# Mutating an antibody against a bacterial DUF2200 protein

The target is a bacterial protein containing a DUF2200 domain. Its site spans helices and loops, mixing acidic side chains with polar and hydrophobic patches.

Target: MNQDDKMAQLTFATVYPLYVAKLARKNRSQAELDQVIQWLTGYSPAEIAAMKINPELTLESFFDQAPQMNPNRSLITGSICGVKVQKIQDPLVQNVRYLDKLVDNLYKGKSIEKVLFK

Starting antibody Fv: VH: EVQLVQSGAEVKKPGESLKISCKGSGYKFTDVQIGWVRQMPGKGLEWMGIINPVGGLARYSPSFQGQVTISADKSITTAYLQWSSLKASDTAMYYCARFRRFSRPHEFYWGQGTLVTVSS VL: DIVMTQTPLSSPVTLGQPASISCRSSQSLLDSNGIYMLSWLQQRPGQPPRLLIYKASNRFSGVPDRFSGSGAGTDFTLKISRVEAEDVGVYYCMQYFQYPFTFGGGTKVEIK

Backbone model:
Amino acid sequence: MNQDDKMAQLTFATVYPLYVAKLARKNRSQAELDQVIQWLTGYSPAEIAAMKINPELTLESFFDQAPQMNPNRSLITGSICGVKVQKIQDPLVQNVRYLDKLVDNLYKGKSIEKVLFK
Amino acid sequence: EVQLVQSGAEVKKPGESLKISCKGSGYKFTDVQIGWVRQMPGKGLEWMGIINPVGGLARYSPSFQGQVTISADKSITTAYLQWSSLKASDTAMYYCARFRRFSRPHEFYWGQGTLVTVSS
Amino acid sequence: DIVMTQTPLSSPVTLGQPASISCRSSQSLLDSNGIYMLSWLQQRPGQPPRLLIYKASNRFSGVPDRFSGSGAGTDFTLKISRVEAEDVGVYYCMQYFQYPFTFGGGTKVEIK
Repeated sequence: MNQDDKMAQLTFATVYPLYVAKLARKNRSQAELDQVIQWLTGYSPAEIAAMKINPELTLESFFDQAPQMNPNRSLITGSICGVKVQKIQDPLVQNVRYLDKLVDNLYKGKSIEKVLFK
Repeated sequence: EVQLVQSGAEVKKPGESLKISCKGSGYKFTDVQIGWVRQMPGKGLEWMGIINPVGGLARYSPSFQGQVTISADKSITTAYLQWSSLKASDTAMYYCARFRRFSRPHEFYWGQGTLVTVSS
Repeated sequence: DIVMTQTPLSSPVTLGQPASISCRSSQSLLDSNGIYMLSWLQQRPGQPPRLLIYKASNRFSGVPDRFSGSGAGTDFTLKISRVEAEDVGVYYCMQYFQYPFTFGGGTKVEIK
């Protein structure tokens, strides 16, 4: 099973608490994580609250169902796990890595305003 | 092969309730979106809404919000479109459709349609 | 909501001749990676719609190569290089850039 197939099988409910734990190590809040998710996907806070506890919602479905993937997500550049996010060809993998990169920017100390290109 | 089979034609009177169905096969029901599309007689296509079959999350086009209920039962691989009180203006052909937006492969498959006639 | 405007409303065509259908969106359908989130659908008389083109220019599996899609910005075109009798029907563009998804008003292709 290649990395793209493994990524498609991950669920949002598995990934979300891992992000919360990562950010908590740098005193970044769950509220900031939710702002990132809302900015990237157009999901509402109520939708995020429901999806983060849904054990059957795959990342594939999570991104396919997004109200509006932010077109400014193309401004996200740089590397995560040795791969430049702007160069990723598979749309699912790229959207996952966009989220990864935004969370990593919070983790590294960028203000929420700078992370969201405000 | 992907198939979407809809329930049969309906003839109803204004004020009656109705629930029509769309049964899927040939794919995992829970890993795609199911949408509903209206086509009024002699008119074009209108997207009504879409559902994630897992967790029952539905998203409606604004003109249909509060007018219909979209639901799913993953245990029998079926999506539903439901009216609590039909109007004559609900007379139309209703299609269900399986859609994949960002996922590979791209897919957009349609059911055969369910004709709903509402007349007094 | 994104408004999709199709022209012409009707396109009578001689067998073997080309047809061209235009679709304009009220805003850009450009997603990241330079992909336009636009589909073309065919609805033959008495049948459900079927997918012809996605991402503005990609033919769906099993669609004949006489169908092609093109476009940039807000302006998109479906071309049929040589119309056949089986191509009679109504053609729709649809944006899937954002919810709610929206359709153009349709273009009827018929043999004259």

None of these binders has been made or tested; structures and outcomes alike are computed. Numbering runs sequentially along each chain. Antibody residues are labelled heavy or light, and all others belong to the target. Each step starts from the baseline, the best design so far, and only improvements carry forward.

## Step 1: light L30W

Light L30 grazes target P71. Does tryptophan tighten or loosen the modelled complex?

Prediction: Neither. The ring only brushes S74, probably too peripheral a contact to matter.

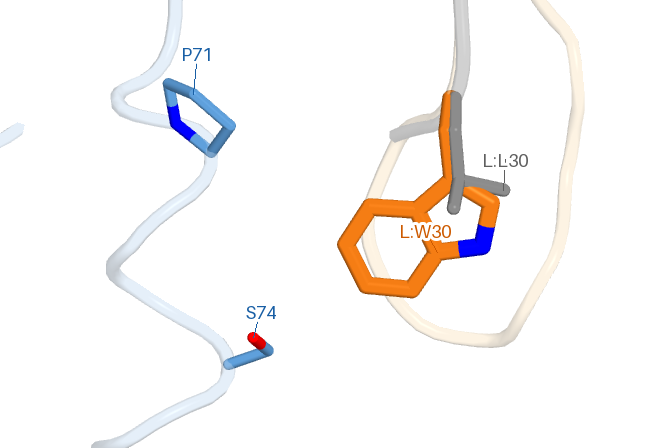
Light L30W near P71 and S74, with the old side chain gray, the new one orange and target residues blue. Throughout, dashed lines are the polar contacts of just the one model drawn; the text counts only contacts that most of the models share.

## Step 2: heavy L57I, light F97M

Heavy L57 rests against target M51, and light F97 against P71. True or false: these mutations raise predicted affinity?

Prediction: False; it stays about level. Isoleucine keeps the M51 contact, while methionine scarcely reaches P71.

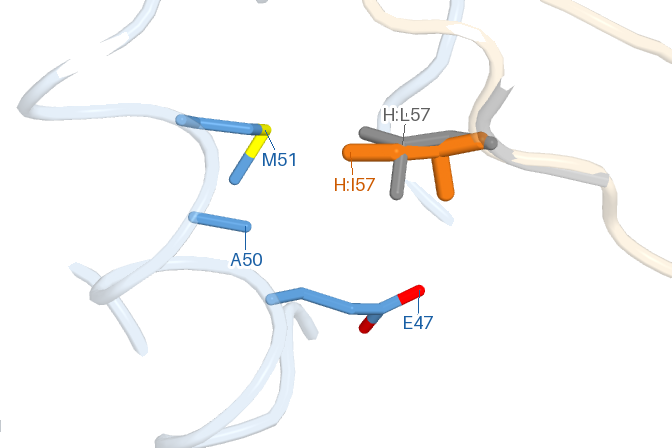
Heavy L57I beside target E47, A50 and M51.

## Step 3: heavy V54A/F102R, light Q98Y

Heavy V54 touches target E56, heavy F102 nestles against F63, D64 and M69, and light Q98 hydrogen-bonds to Q68. Would you expect these mutations to destabilise the complex?

Prediction: No, stability likely stays the same. Arginine bonds to the backbone of F63, D64 and A66, alanine's backbone bonds to N54, and tyrosine leans on Q68 without bonding. Gains and losses may cancel.

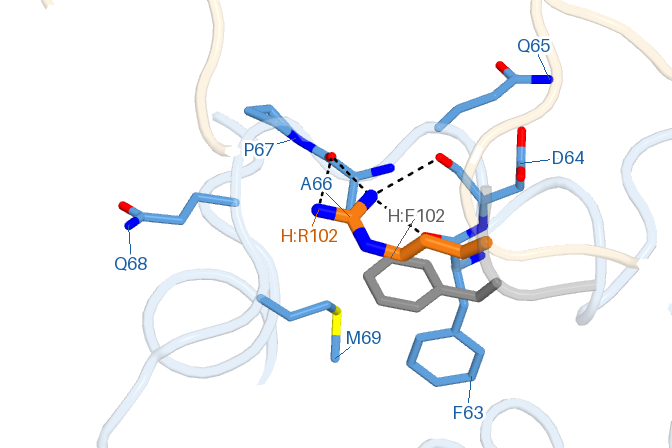
Heavy F102R along target F63 to M69.

## Step 4: heavy V54I/R59K/R101L

Heavy V54 touches target E56, heavy R59 forms a salt bridge with E47, and heavy R101 lies against D64 while bonding to the A66 backbone. Is predicted binding diminished in this variant?

Prediction: Yes, greatly. No reliable pose emerges, so contacts cannot explain it. Leucine's inability to replace arginine's side-chain hydrogen bonding is one suspect.

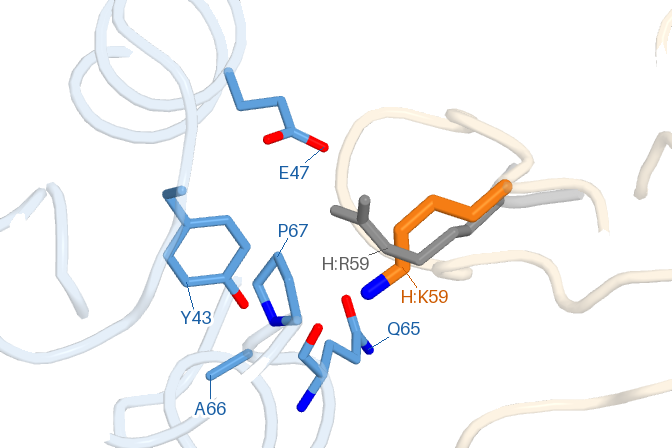
Heavy R59K, overlaid on the baseline pose near target E47 and P67.

## Step 5: heavy R101Y

Here heavy R101, the partner of target D64 and A66, changes alone. Could tyrosine boost computed binding?

Prediction: No, it likely reduces binding sharply. The pose is again uncertain. A rigid ring probably cannot reach the target backbone as flexible arginine does.

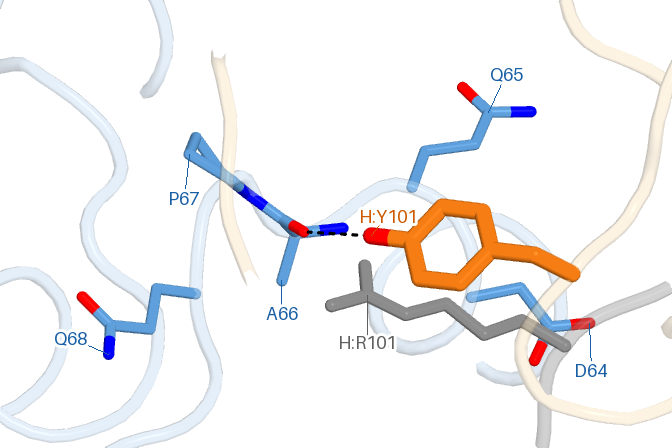
Heavy R101Y with target D64 to Q68.

## Step 6: heavy R59N/F102K

Heavy R59 pairs with target E47 and touches P67; heavy F102 meets F63, D64 and M69. Is the modelled variant a stronger binder, a weaker one, or unchanged?

Prediction: Much weaker, with no dependable pose. A positive charge at heavy 102 is tolerated in step 3, so suspicion leans toward losing the E47 salt bridge, though neither mutation is isolated.

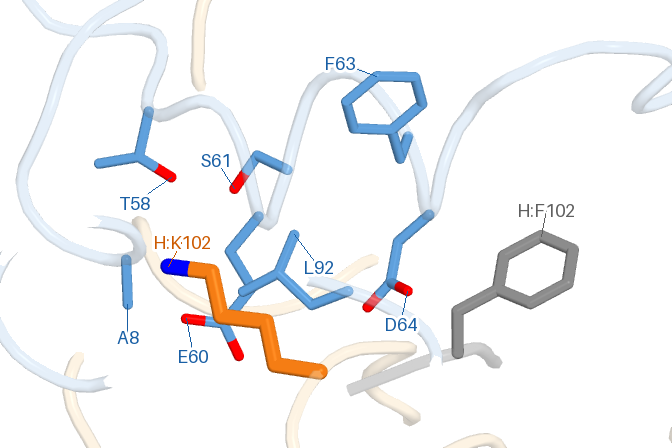
Heavy F102K, overlaid on the baseline pose near target E60, F63 and D64.

## Step 7: heavy Q33N/G55T, light Y99H

Heavy Q33 bonds to the target's D64 backbone, heavy G55 skims N54, and light Y99 covers Q65 to P67. Do these mutations tighten or loosen the modelled complex?

Prediction: They tighten it, and all three join the baseline. The pose shifts: asparagine bonds to the Q65 backbone, threonine meets E47, A50 and M51, and histidine stays against P67. Heavy K28 takes over the E56 salt bridge from heavy K74. Filling the space beside glycine may help, but credit belongs to the set.

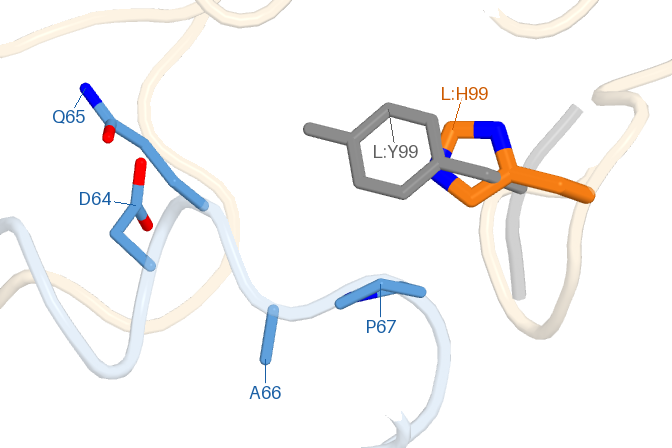
Light Y99H beside target D64 to P67.

## Step 8: heavy F102Y

Heavy F102 presses against target F63, D64 and M69, with its backbone bonded to D64. True or false: tyrosine raises predicted affinity?

Prediction: True, and it enters the baseline. Tyrosine keeps the D64 and M69 contacts and adds a hydrogen bond to the M69 backbone. Its hydroxyl likely satisfies a polar group that phenylalanine cannot.

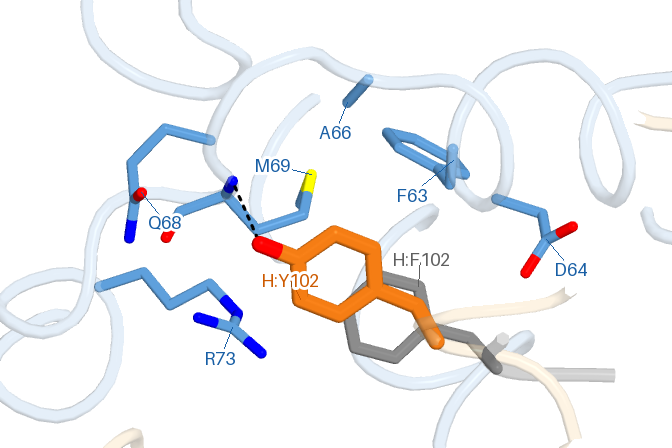
Heavy F102Y among target F63, D64 and M69.

## Step 9: heavy D31N, light S32N

Heavy D31 touches target S61, and light S32 hydrogen-bonds to R73. Would you expect two asparagines to destabilise the complex?

Prediction: No, they likely stabilise it, and both carry forward. Heavy N31 bonds to S61 through its backbone, light N32 bonds to both target R73 and Y98, and heavy R100 regains a salt bridge with E60. Extra hydrogen bonding and less negative charge near an acidic surface may both contribute.

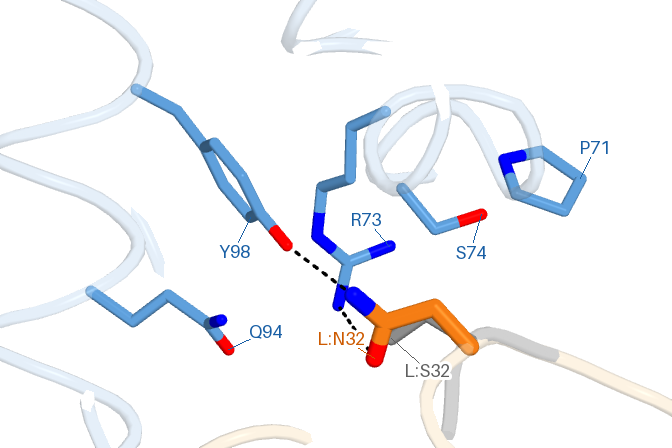
Light S32N with target R73, Q94 and Y98.

## Step 10: heavy A58L/F108L, light D31E

Heavy A58 and heavy F108 make no lasting target contact, while light D31 forms a salt bridge with R73. Is predicted binding diminished here?

Prediction: Yes, severely. Glutamate keeps the bridge and neither leucine engages the target, but heavy N52 loses its bond to Q65 and heavy R104 its bridge to D90. The mutations may disturb the binding loops indirectly.

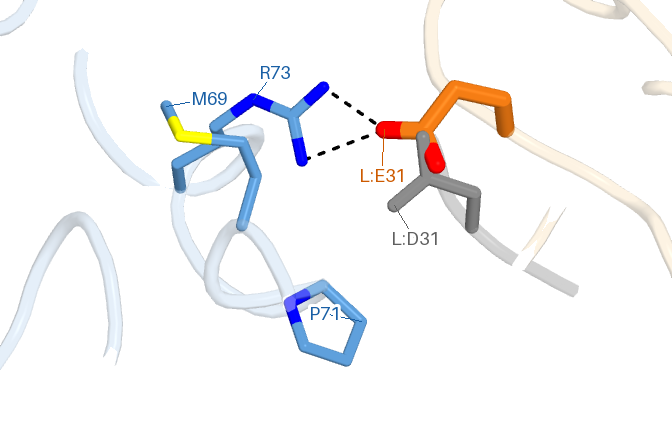
Light D31E near target M69, P71 and R73.

## Step 11: heavy T30K/R59K, light D31T

Heavy T30 bonds through its backbone to target Q65, heavy R59 pairs with E47, and light D31 with R73. Could this trio boost computed binding?

Prediction: No, binding likely falls steeply. In a shifted pose, heavy K59 retains the E47 bridge, but heavy K30 and light T31 disengage. Those lost anchors are plausible causes.

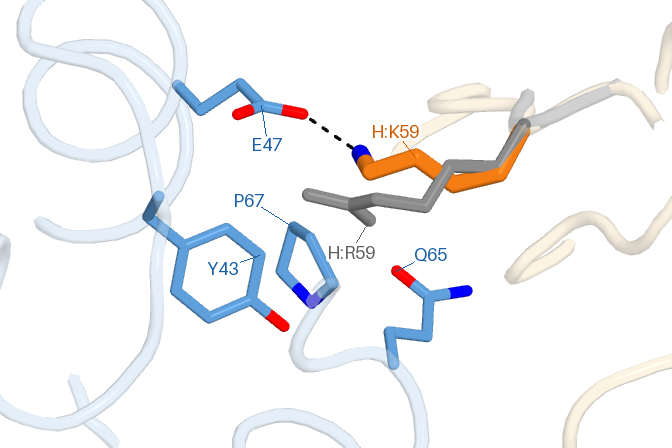
Heavy R59K near target E47 and P67, with the baseline overlaid on the variant's pose.

## Step 12: heavy T30Q/N52L/L57Y

Heavy T30 and heavy N52 both bond to target Q65, while heavy L57 touches E47. Which bin fits the modelled binder: stronger, weaker or unchanged?

Prediction: Weaker. The pose moves, tyrosine stays on E47, glutamine loses contact, and leucine lies against S61 and Q65. Heavy N33 also loses a bond to Q65, suggesting that nonpolar contact poorly replaces this polar network.

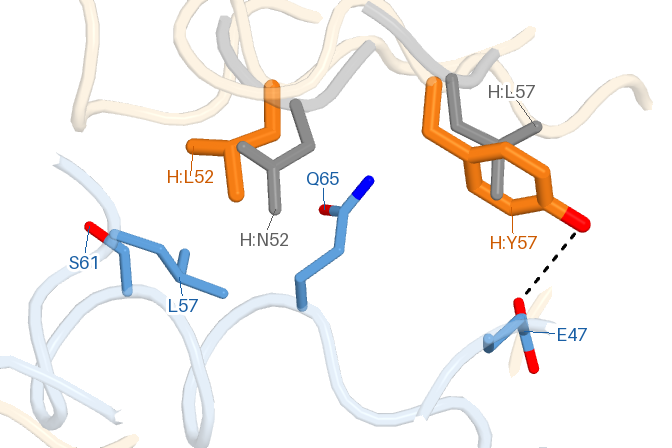
Heavy N52L/L57Y near target E47, S61 and Q65, with the baseline overlaid on the variant's pose.

## Step 13: light D31E

Light D31, the salt-bridge partner of target R73, now changes alone. Does glutamate tighten or loosen the modelled complex?

Prediction: It loosens it. The bridge survives and a P91 contact appears, but heavy K28 loses its bridge to E56 and heavy R101 its bond to P67. The longer side chain may nudge the interface out of register.

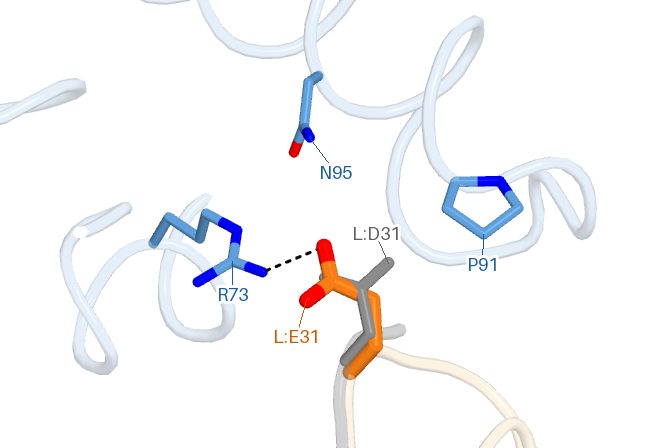
Light D31E near target R73 and P91, with the baseline overlaid on the variant's pose.

## Step 14: heavy N31Q/R104Y, light H99S

Heavy N31 bonds to target S61, heavy R104 pairs with D90, and light H99 bonds to the P67 backbone. True or false: these mutations raise predicted affinity?

Prediction: False; it stays about level, so the baseline stands. Glutamine adds bonds to S61 and the E56 backbone, perhaps compensating for tyrosine and serine, which hardly reach the target.

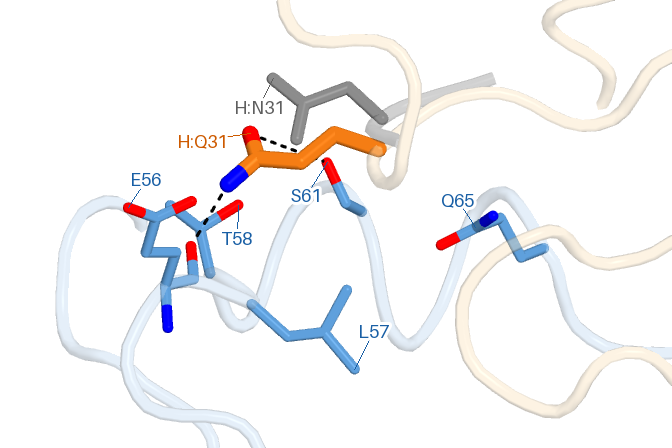
Heavy N31Q beside target E56, T58 and S61.

## The final design

The best design comes from step 9 and carries heavy D31N/Q33N/G55T/F102Y and light S32N/Y99H. It is predicted to bind far better than the start, with a confidently modelled interface.

Final sequence: VH: EVQLVQSGAEVKKPGESLKISCKGSGYKFTNVNIGWVRQMPGKGLEWMGIINPVTGLARYSPSFQGQVTISADKSITTAYLQWSSLKASDTAMYYCARFRRYSRPHEFYWGQGTLVTVSS VL: DIVMTQTPLSSPVTLGQPASISCRSSQSLLDNNGIYMLSWLQQRPGQPPRLLIYKASNRFSGVPDRFSGSGAGTDFTLKISRVEAEDVGVYYCMQYFQHPFTFGGGTKVEIK

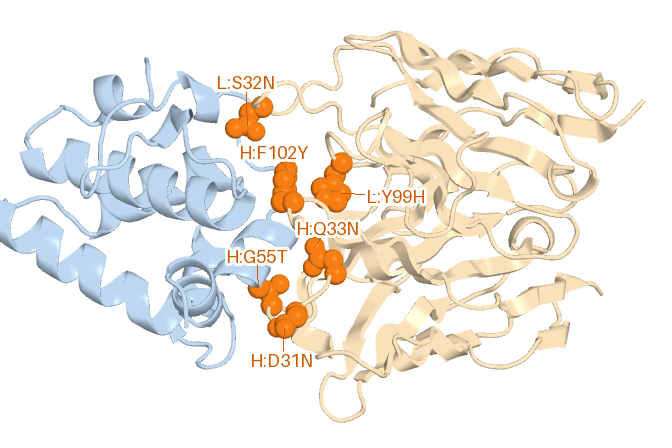
The final complex, with the target pale blue, the binder pale orange and mutated side chains as orange spheres.

## What this target wants

The predictions favor hydrogen bonding along target D64 to M69, especially to its backbone. The clearest preferences are arginine at heavy 101 and tyrosine at heavy 102. Compact polar residues at heavy 30, 33 and 52 suit Q65, and heavy S103 holds D64.

Around that core, the favored design matches charges: heavy K28 with E56, heavy R59 with E47, heavy R100 with E60, and light D31 with R73. Heavy T55, heavy N31 and light N32 also look useful, though each arrives with other mutations. Heavy 104 and light 99 appear more forgiving.

The predictions argue against replacing heavy R101 with a ring or lengthening light D31, even with its charge preserved. Less directly, they discourage changing heavy R59 or trading the polar partners of Q65 for hydrophobic bulk.